Engineer: A strand leucine, with several arginines nearby, marks this site on UPF0102 protein Apau_0831 from Synergistales. The binder is a nanobody, numbered sequentially along its chain.

Target: MTPRELGCLGEDLAAKHLAALGWAVLERNVRLPGGEIDLVAREGDELVLVEVRTRSESRLQEASDTVGPEKLRRLVRAGRNYVARRRYDGFWRIDLLALDRTGSGWSVHHHRDITGGRYDG

Starting nanobody: QGQLVESGGGLVQPGGSLRLSCADAGDIPDINIMAWYRQAPGKERELVARIVSIGLADYADFVKGRFTISRDNAKSTLYLQMNSLKPEDTAMYYCAREDFPSPRYSYWGQGTRVTVSA

A model of the two together, with the target as the first chain:
């Protein structure tokens, strides 16, 4: 399985995972000036932008659950652009959904609010 | 009244099937959530099934695989296929649409009655 195929499968599973939690997954793979948002979802009244990471079942898991400062800044910029474009004026945040392939299954690690603070659009 | 009109309700025996339709005549934003709710006499309105504009669906636990929500965006129509109907499914069934980015606005139909009687 290629890295691209793994990524696509992981994003499909992430969307299904969020839907199973009762979240409304509104958009996928939103391309914006300066960035792309993997999933846009709503948990109750809050908009959640979800970064999806997929990994093969090889090795070190914990390092992959961290989003570096540069990537985080790009995600926040993309989020601000998204809410402006959609004219969304409610609360929003950014989550990370890390999916690790385990044999024929998946391990899902959901990290809520990875920027440390909610935004008001 | 507004923009949502349900149809397809009626009287059916236990184990039977019905297909509910909801026509949406208004201007629909490309991102929205459509849903079926029901209300039995003396009970609160409860979610039955929900589908977002990208096609992902979500069901209340009591559905247990008996109902299927779907939408036809070209026809602006929402459907609920109800199979293996039980007397407990007797209720008014309402179509609802919740638009993005304004989740506080909801549009509701007038409802269609489903009666499941032995």
């Amino acid at each position: 399985m290629t890295p691209r195929e793994l990524g696509c499968l992981g994003e499909d599973l992430a969307a299904k995972h969020l839907a199973a939690l009762g979240w409304a997954v509104l958009e996928r793979n939103v391309r914006l000036p300066g960035g792309e948002i993997d999933l846009v979802a709503r948990e109750g009244d809050e908009l959640v932008l979800v970064e999806v990471r997929t990994r093969s079942e090889s090795r070190l898991q914990e390092a992959s659950d961290t989003v570096g400062p540069e990537k985080l800044r790009r995600l926040v910029r993309a989020g601000r652009n998204y809410v402006a474009r959609r004219r969304y004026d409610g609360f929003w945040r950014i989550d990370l959904l890390a999916l690790d392939r385990t044999g024929s299954g998946w391990s899902v690690h959901h990290h809520r609010d990875i920027t440390g603070g909610r935004y008001d659009g | 009244q507004g923009q949502l009109v349900e149809s397809g309700g009626g009287l059916v025996q236990p184990g039977g099937s019905l297909r509910l339709s909801c026509a949406d005549a208004g201007d629909i934003p490309d991102i929205n959530i459509m849903a079926w709710y029901r209300q039995a006499p003396g009970k609160e309105r409860e979610l039955v099934a929900r589908i977002v504009s990208i096609g992902l669906a979500d069901y209340a636990d009591f559905v247990k695989g008996r109902f299927t929500i779907s939408r036809d965006n070209a026809k602006s129509t929402l459907y609920l296929q109800m199979n293996s109907l039980k007397p407990e499914d007797t209720a008014m069934y309402y179509c609802a649409r919740e638009d993005f980015p304004s989740p506080r606005y909801s549009y509701w139909g007038q409802g269609t009655r489903v009666t499941v009687s032995a």

Analyst: All structures and outcomes here come from computation, not from measurement. The starting nanobody has no reliable placement on the target.

Engineer: The first round changes the binder's CDR2 with L56Y. What happens?

Analyst: Predicted binding is improved, and Y56 is carried forward. The nanobody now has a defined position, with the tyrosine lying against target A15, V25 and R28 and hydrogen bonding to R28. A broad ring with a polar tip plausibly suits this mix of small hydrophobic side chains and arginine.

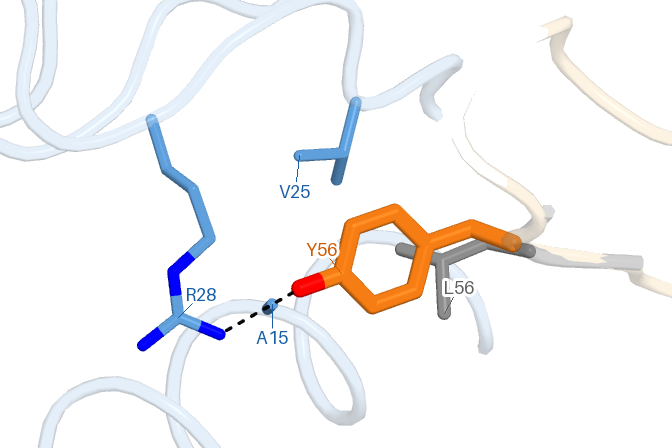
L56Y beside target A15, V25 and R28, with the old side chain gray, the new one orange and target residues blue. Throughout, dashed lines are the polar contacts of just the one model drawn; a bond that most other predictions lack is treated as absent in the text.

Engineer: What about F100L, in CDR3?

Analyst: It is predicted to be very damaging. In the best design so far, F100 reaches target L26, L47, Y82, R86 and Y88. With leucine the placement becomes uncertain, perhaps because a smaller, nonaromatic side chain cannot span that patch.

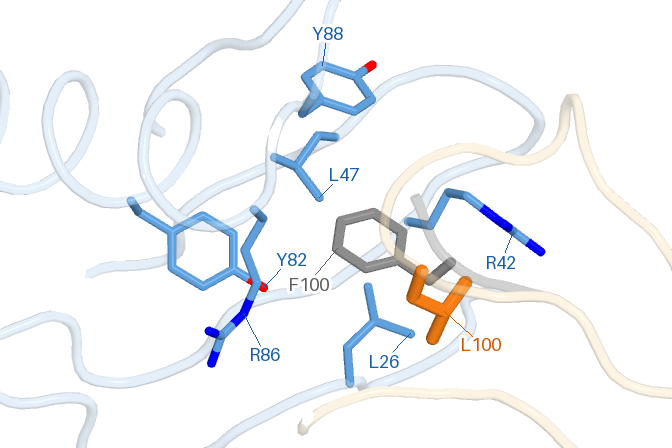
F100L among target L26, R42, L47, Y82, R86 and Y88.

Engineer: And V52E in CDR2 together with E98L in CDR3?

Analyst: The modelled interface deteriorates sharply, leaving no dependable arrangement. Binder V52 rests on target L26, while binder E98 forms a salt bridge with target R42. The pair puts a charge beside a hydrophobic residue and a hydrophobic residue beside a charge, so either could be responsible.

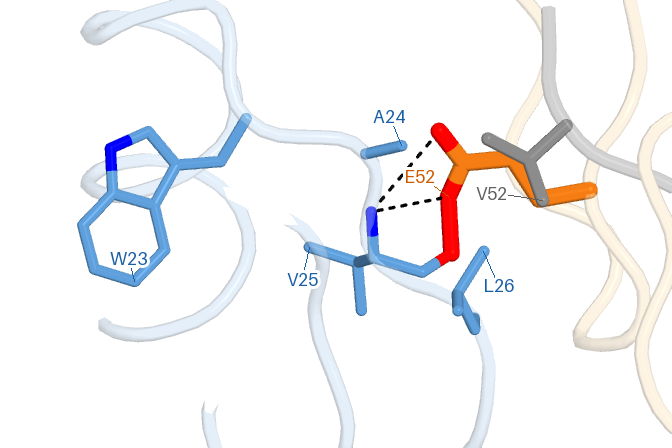
V52E near target W23, A24, V25 and L26.

Engineer: How does Y56R fare with P101G in CDR3?

Analyst: That variant is predicted to bind more weakly, and its position is unclear. It gives up the tyrosine ring and the proline that touches target R87 and Y88. Arginine may repel target R28, and glycine may loosen the loop, but this round cannot separate the effects.

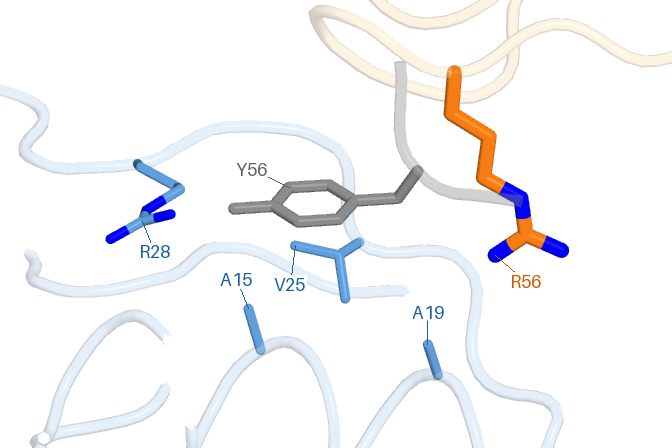
Y56R with target A15, A19, V25 and R28.

Engineer: Suppose the only change is Y56T.

Analyst: Predicted binding is reduced, again without a trustworthy placement. Threonine keeps a hydroxyl, but is probably too short to cover target A15 and V25 while reaching R28. Y56 stays.

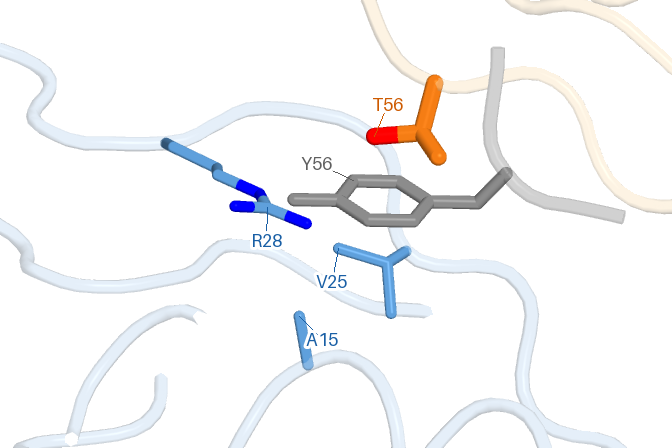
Y56T beside target A15, V25 and R28.

Engineer: What does V52I do?

Analyst: It is predicted to diminish binding greatly. Isoleucine is just one carbon larger than the valine that meets target L26, yet the complex is no longer well defined. I infer that there is little spare room against this strand.

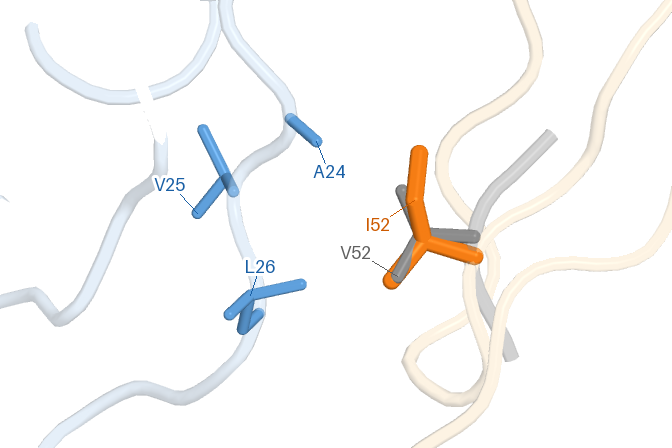
V52I next to target A24, V25 and L26.

Engineer: And V52L?

Analyst: This too is predicted to be highly damaging, with no settled placement. Moving the branch farther from the backbone does not help, which suggests that size is the difficulty near target L26. The best design so far keeps valine.

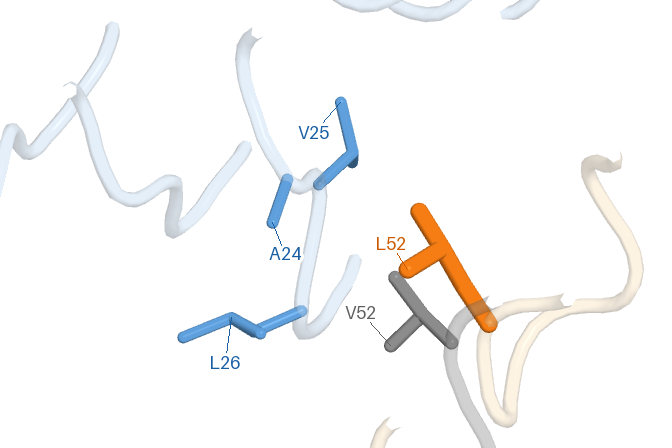
V52L next to target A24, V25 and L26.

Engineer: This round combines I31E in CDR1 with F100Y. How does it compare?

Analyst: Predicted binding is greatly reduced, and the new contacts cannot be read reliably. Binder I31 lies against target L26, E27 and R86, where glutamate could lose hydrophobic contact and repel E27. The added hydroxyl at binder position 100 might also fit poorly. Neither change can be singled out.

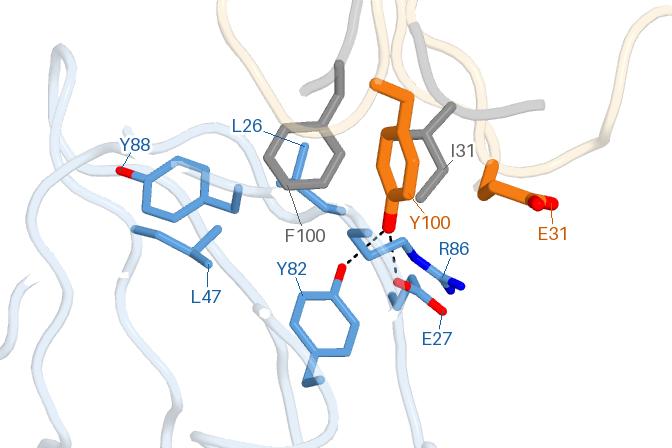
F100Y and I31E with target L26, E27, L47, Y82, R86 and Y88.

Engineer: What about E98I alone?

Analyst: The nanobody is predicted to bind much more weakly and has no clear position. Isoleucine cannot make glutamate's salt bridge to target R42. A branched hydrophobic group may also be awkward beside that charge or disturb CDR3, so the missing bridge need not be the whole cause.

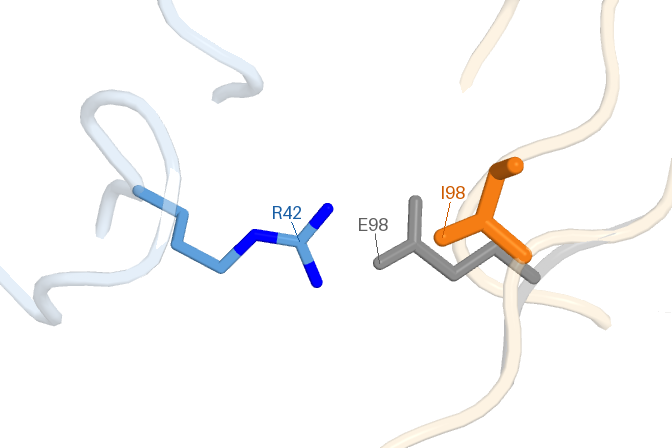
E98I near target R42, with the variant laid onto the earlier design's pose.

Engineer: How do I54V and Y56N do together in CDR2?

Analyst: The modelled interface deteriorates, and the placement is uncertain. Valine trims the side chain that contacts target L26 and E27, while asparagine removes the ring beside target V25 and R28. Losing the ring would fit the other results at position 56, though I54V may contribute.

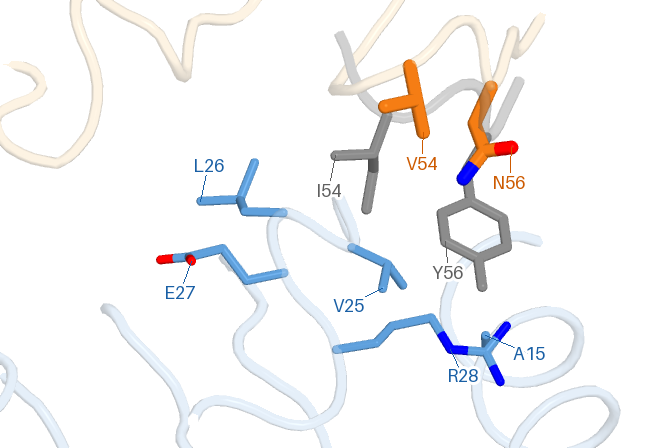
Y56N and I54V with target A15, V25, L26, E27 and R28.

Engineer: What is the outcome of I31F?

Analyst: It is predicted to be severely damaging, with no credible arrangement of the complex. Phenylalanine is hydrophobic too, so shape presumably matters: its rigid ring may not fit where isoleucine nestles among target L26, E27 and R86.

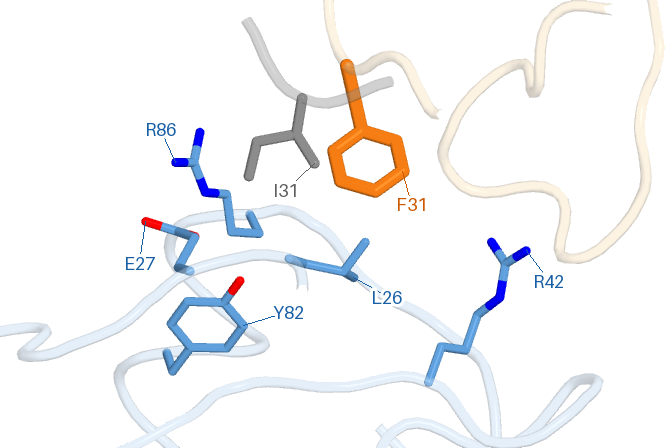
I31F, laid onto the earlier design's pose, with target L26, E27, R42, Y82 and R86.

Engineer: And R50D, in CDR2?

Analyst: Predicted binding is sharply reduced, and the nanobody loses its defined position. R50 hydrogen bonds to the backbone of target G22 and W23 and touches A24. Aspartate is much shorter and cannot donate such bonds, which may explain the loss.

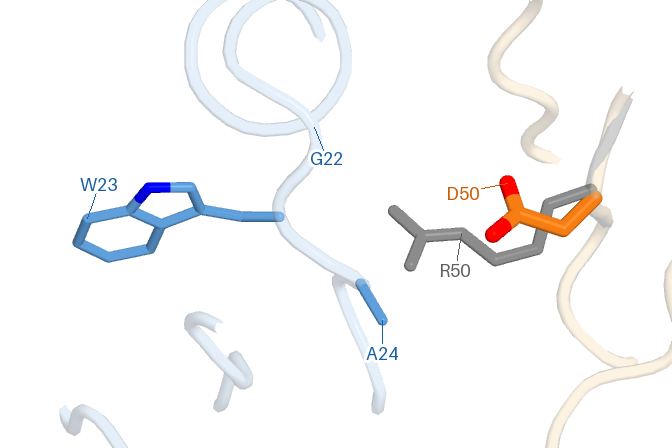
R50D, laid onto the earlier design's pose, with target G22, W23 and A24.

Engineer: What happens with D58N, also in CDR2?

Analyst: It is predicted to boost binding greatly, and joins L56Y in the best design so far. D58 only grazes target A19 and W23, whereas N58 hydrogen bonds to the A19 backbone and rests against G22. The likely reason is that an amide can donate to a backbone carbonyl, which a carboxylate cannot. Binder Y56 also gains contact with target A19, although binder R50 loses its bond to target W23.

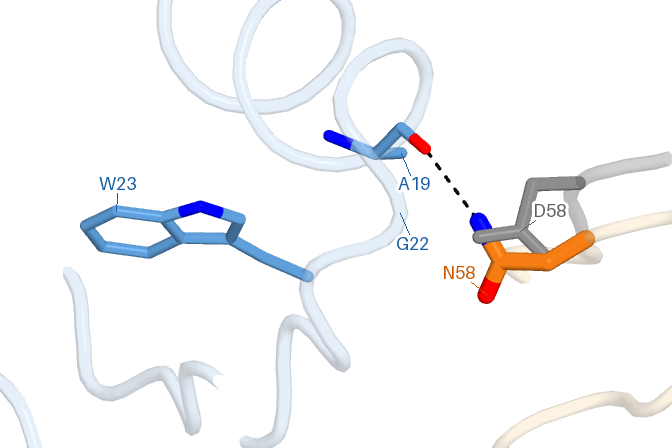
D58N beside target A19, G22 and W23.

Engineer: From that design, what does E98D do?

Analyst: It is predicted to diminish binding, so it is not kept. Both acids form a salt bridge with target R42, and the contacts do not explain the difference.

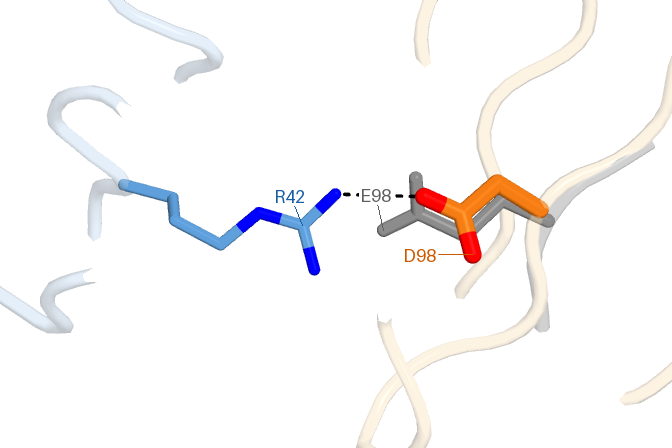
E98D with target R42.

Engineer: How about R50T with F100V?

Analyst: The modelled interface deteriorates greatly. T50 removes a positive charge near target R42, but loses the bond to the G22 backbone and makes no lasting contact. V100 retains only target L26 from the phenylalanine's broad patch. Binder P101 picks up target L47 and R86, while binder V52, I54 and Y56 lose target A24, V25 and A19, respectively. Either shortened side chain could drive the loss.

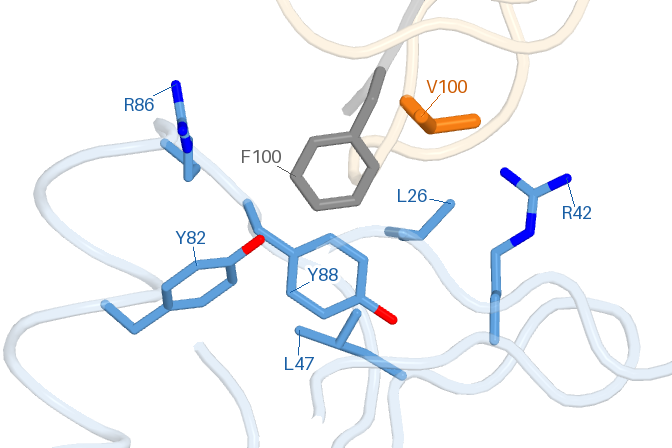
F100V among target L26, R42, L47, Y82, R86 and Y88.

Engineer: And I31Q?

Analyst: The variant is predicted to bind far more weakly. Glutamine hydrogen bonds to target E27 and R86 but gives up isoleucine's packing, including against L26. The same CDR2 contacts with target A24, V25 and A19 disappear. Elsewhere, binder N58 bonds to the target W23 backbone, binder F100 touches target E27, and the binder P101 backbone bonds to target R42. These gains apparently cannot replace a close hydrophobic fit.

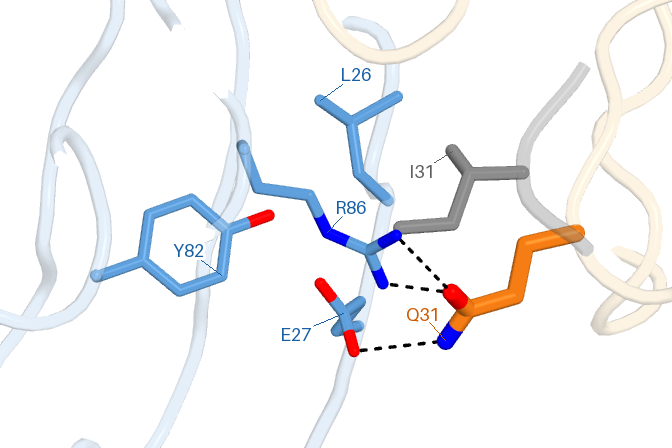
I31Q with target L26, E27, Y82 and R86.

Engineer: What comes of V52T with E98S?

Analyst: The pair is predicted to be advantageous, and both are kept. V52 touches target A24 and L26, while the similarly sized T52 touches A24 and V25 and hydrogen bonds to the V25 backbone. S98 gives up the salt bridge and has no persistent target contact, but target R42 now meets binder F100 and bonds to the backbone of binder P101 and S102. A small serine may let CDR3 settle around the arginine, though neither change can be credited alone.

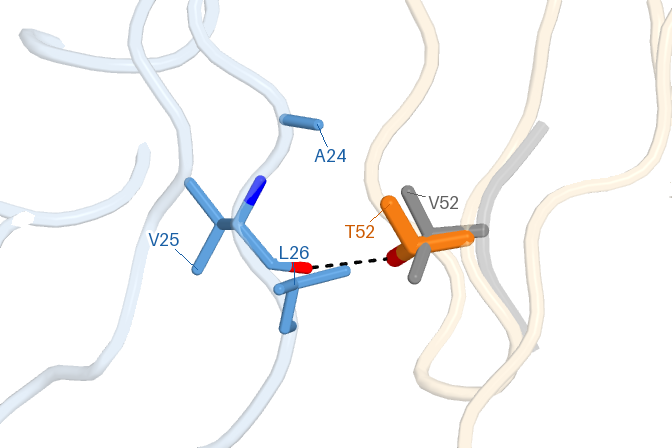
V52T beside target A24, V25 and L26.

Engineer: Which design is best overall?

Analyst: The one carrying V52T, L56Y, D58N and E98S. It is predicted to bind far more tightly than the start, with a confidently modelled interface.

Final nanobody: QGQLVESGGGLVQPGGSLRLSCADAGDIPDINIMAWYRQAPGKERELVARITSIGYANYADFVKGRFTISRDNAKSTLYLQMNSLKPEDTAMYYCARSDFPSPRYSYWGQGTRVTVSA

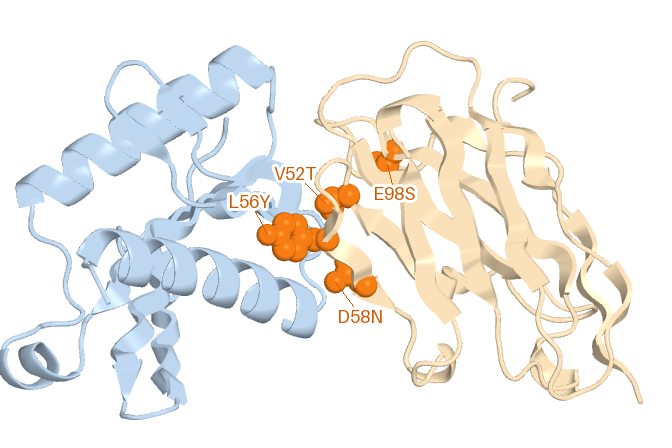
The final complex, with the target pale blue, the binder pale orange and side chains that differ from the start as orange spheres.

Engineer: So what does this target want from a binder?

Analyst: The predictions favor hydrophobic cover around target L26, supplied by binder I31, I33, I54 and F100. Isoleucine is preferred at 31, and phenylalanine at 100, where it extends to target L47, Y82 and Y88. At 56 they favor tyrosine, bridging the target's helix and strand and bonding to R28.

They also favor hydrogen bonds to the target's backbone, from binder R50 to G22, N58 to A19 and T52 to V25. Threonine at 52 is supported only alongside serine at 98, with the CDR3 backbone engaging target R42.

They argue against larger side chains at 52, smaller aliphatic ones at 100, a ring or a polar group at 31, and losing the ring at 56. Aspartate at 50, 58 or 98 and bulky hydrophobic residues at 98 are also disfavored. New hydrogen bonds appear most useful when the surrounding hydrophobic fit is preserved.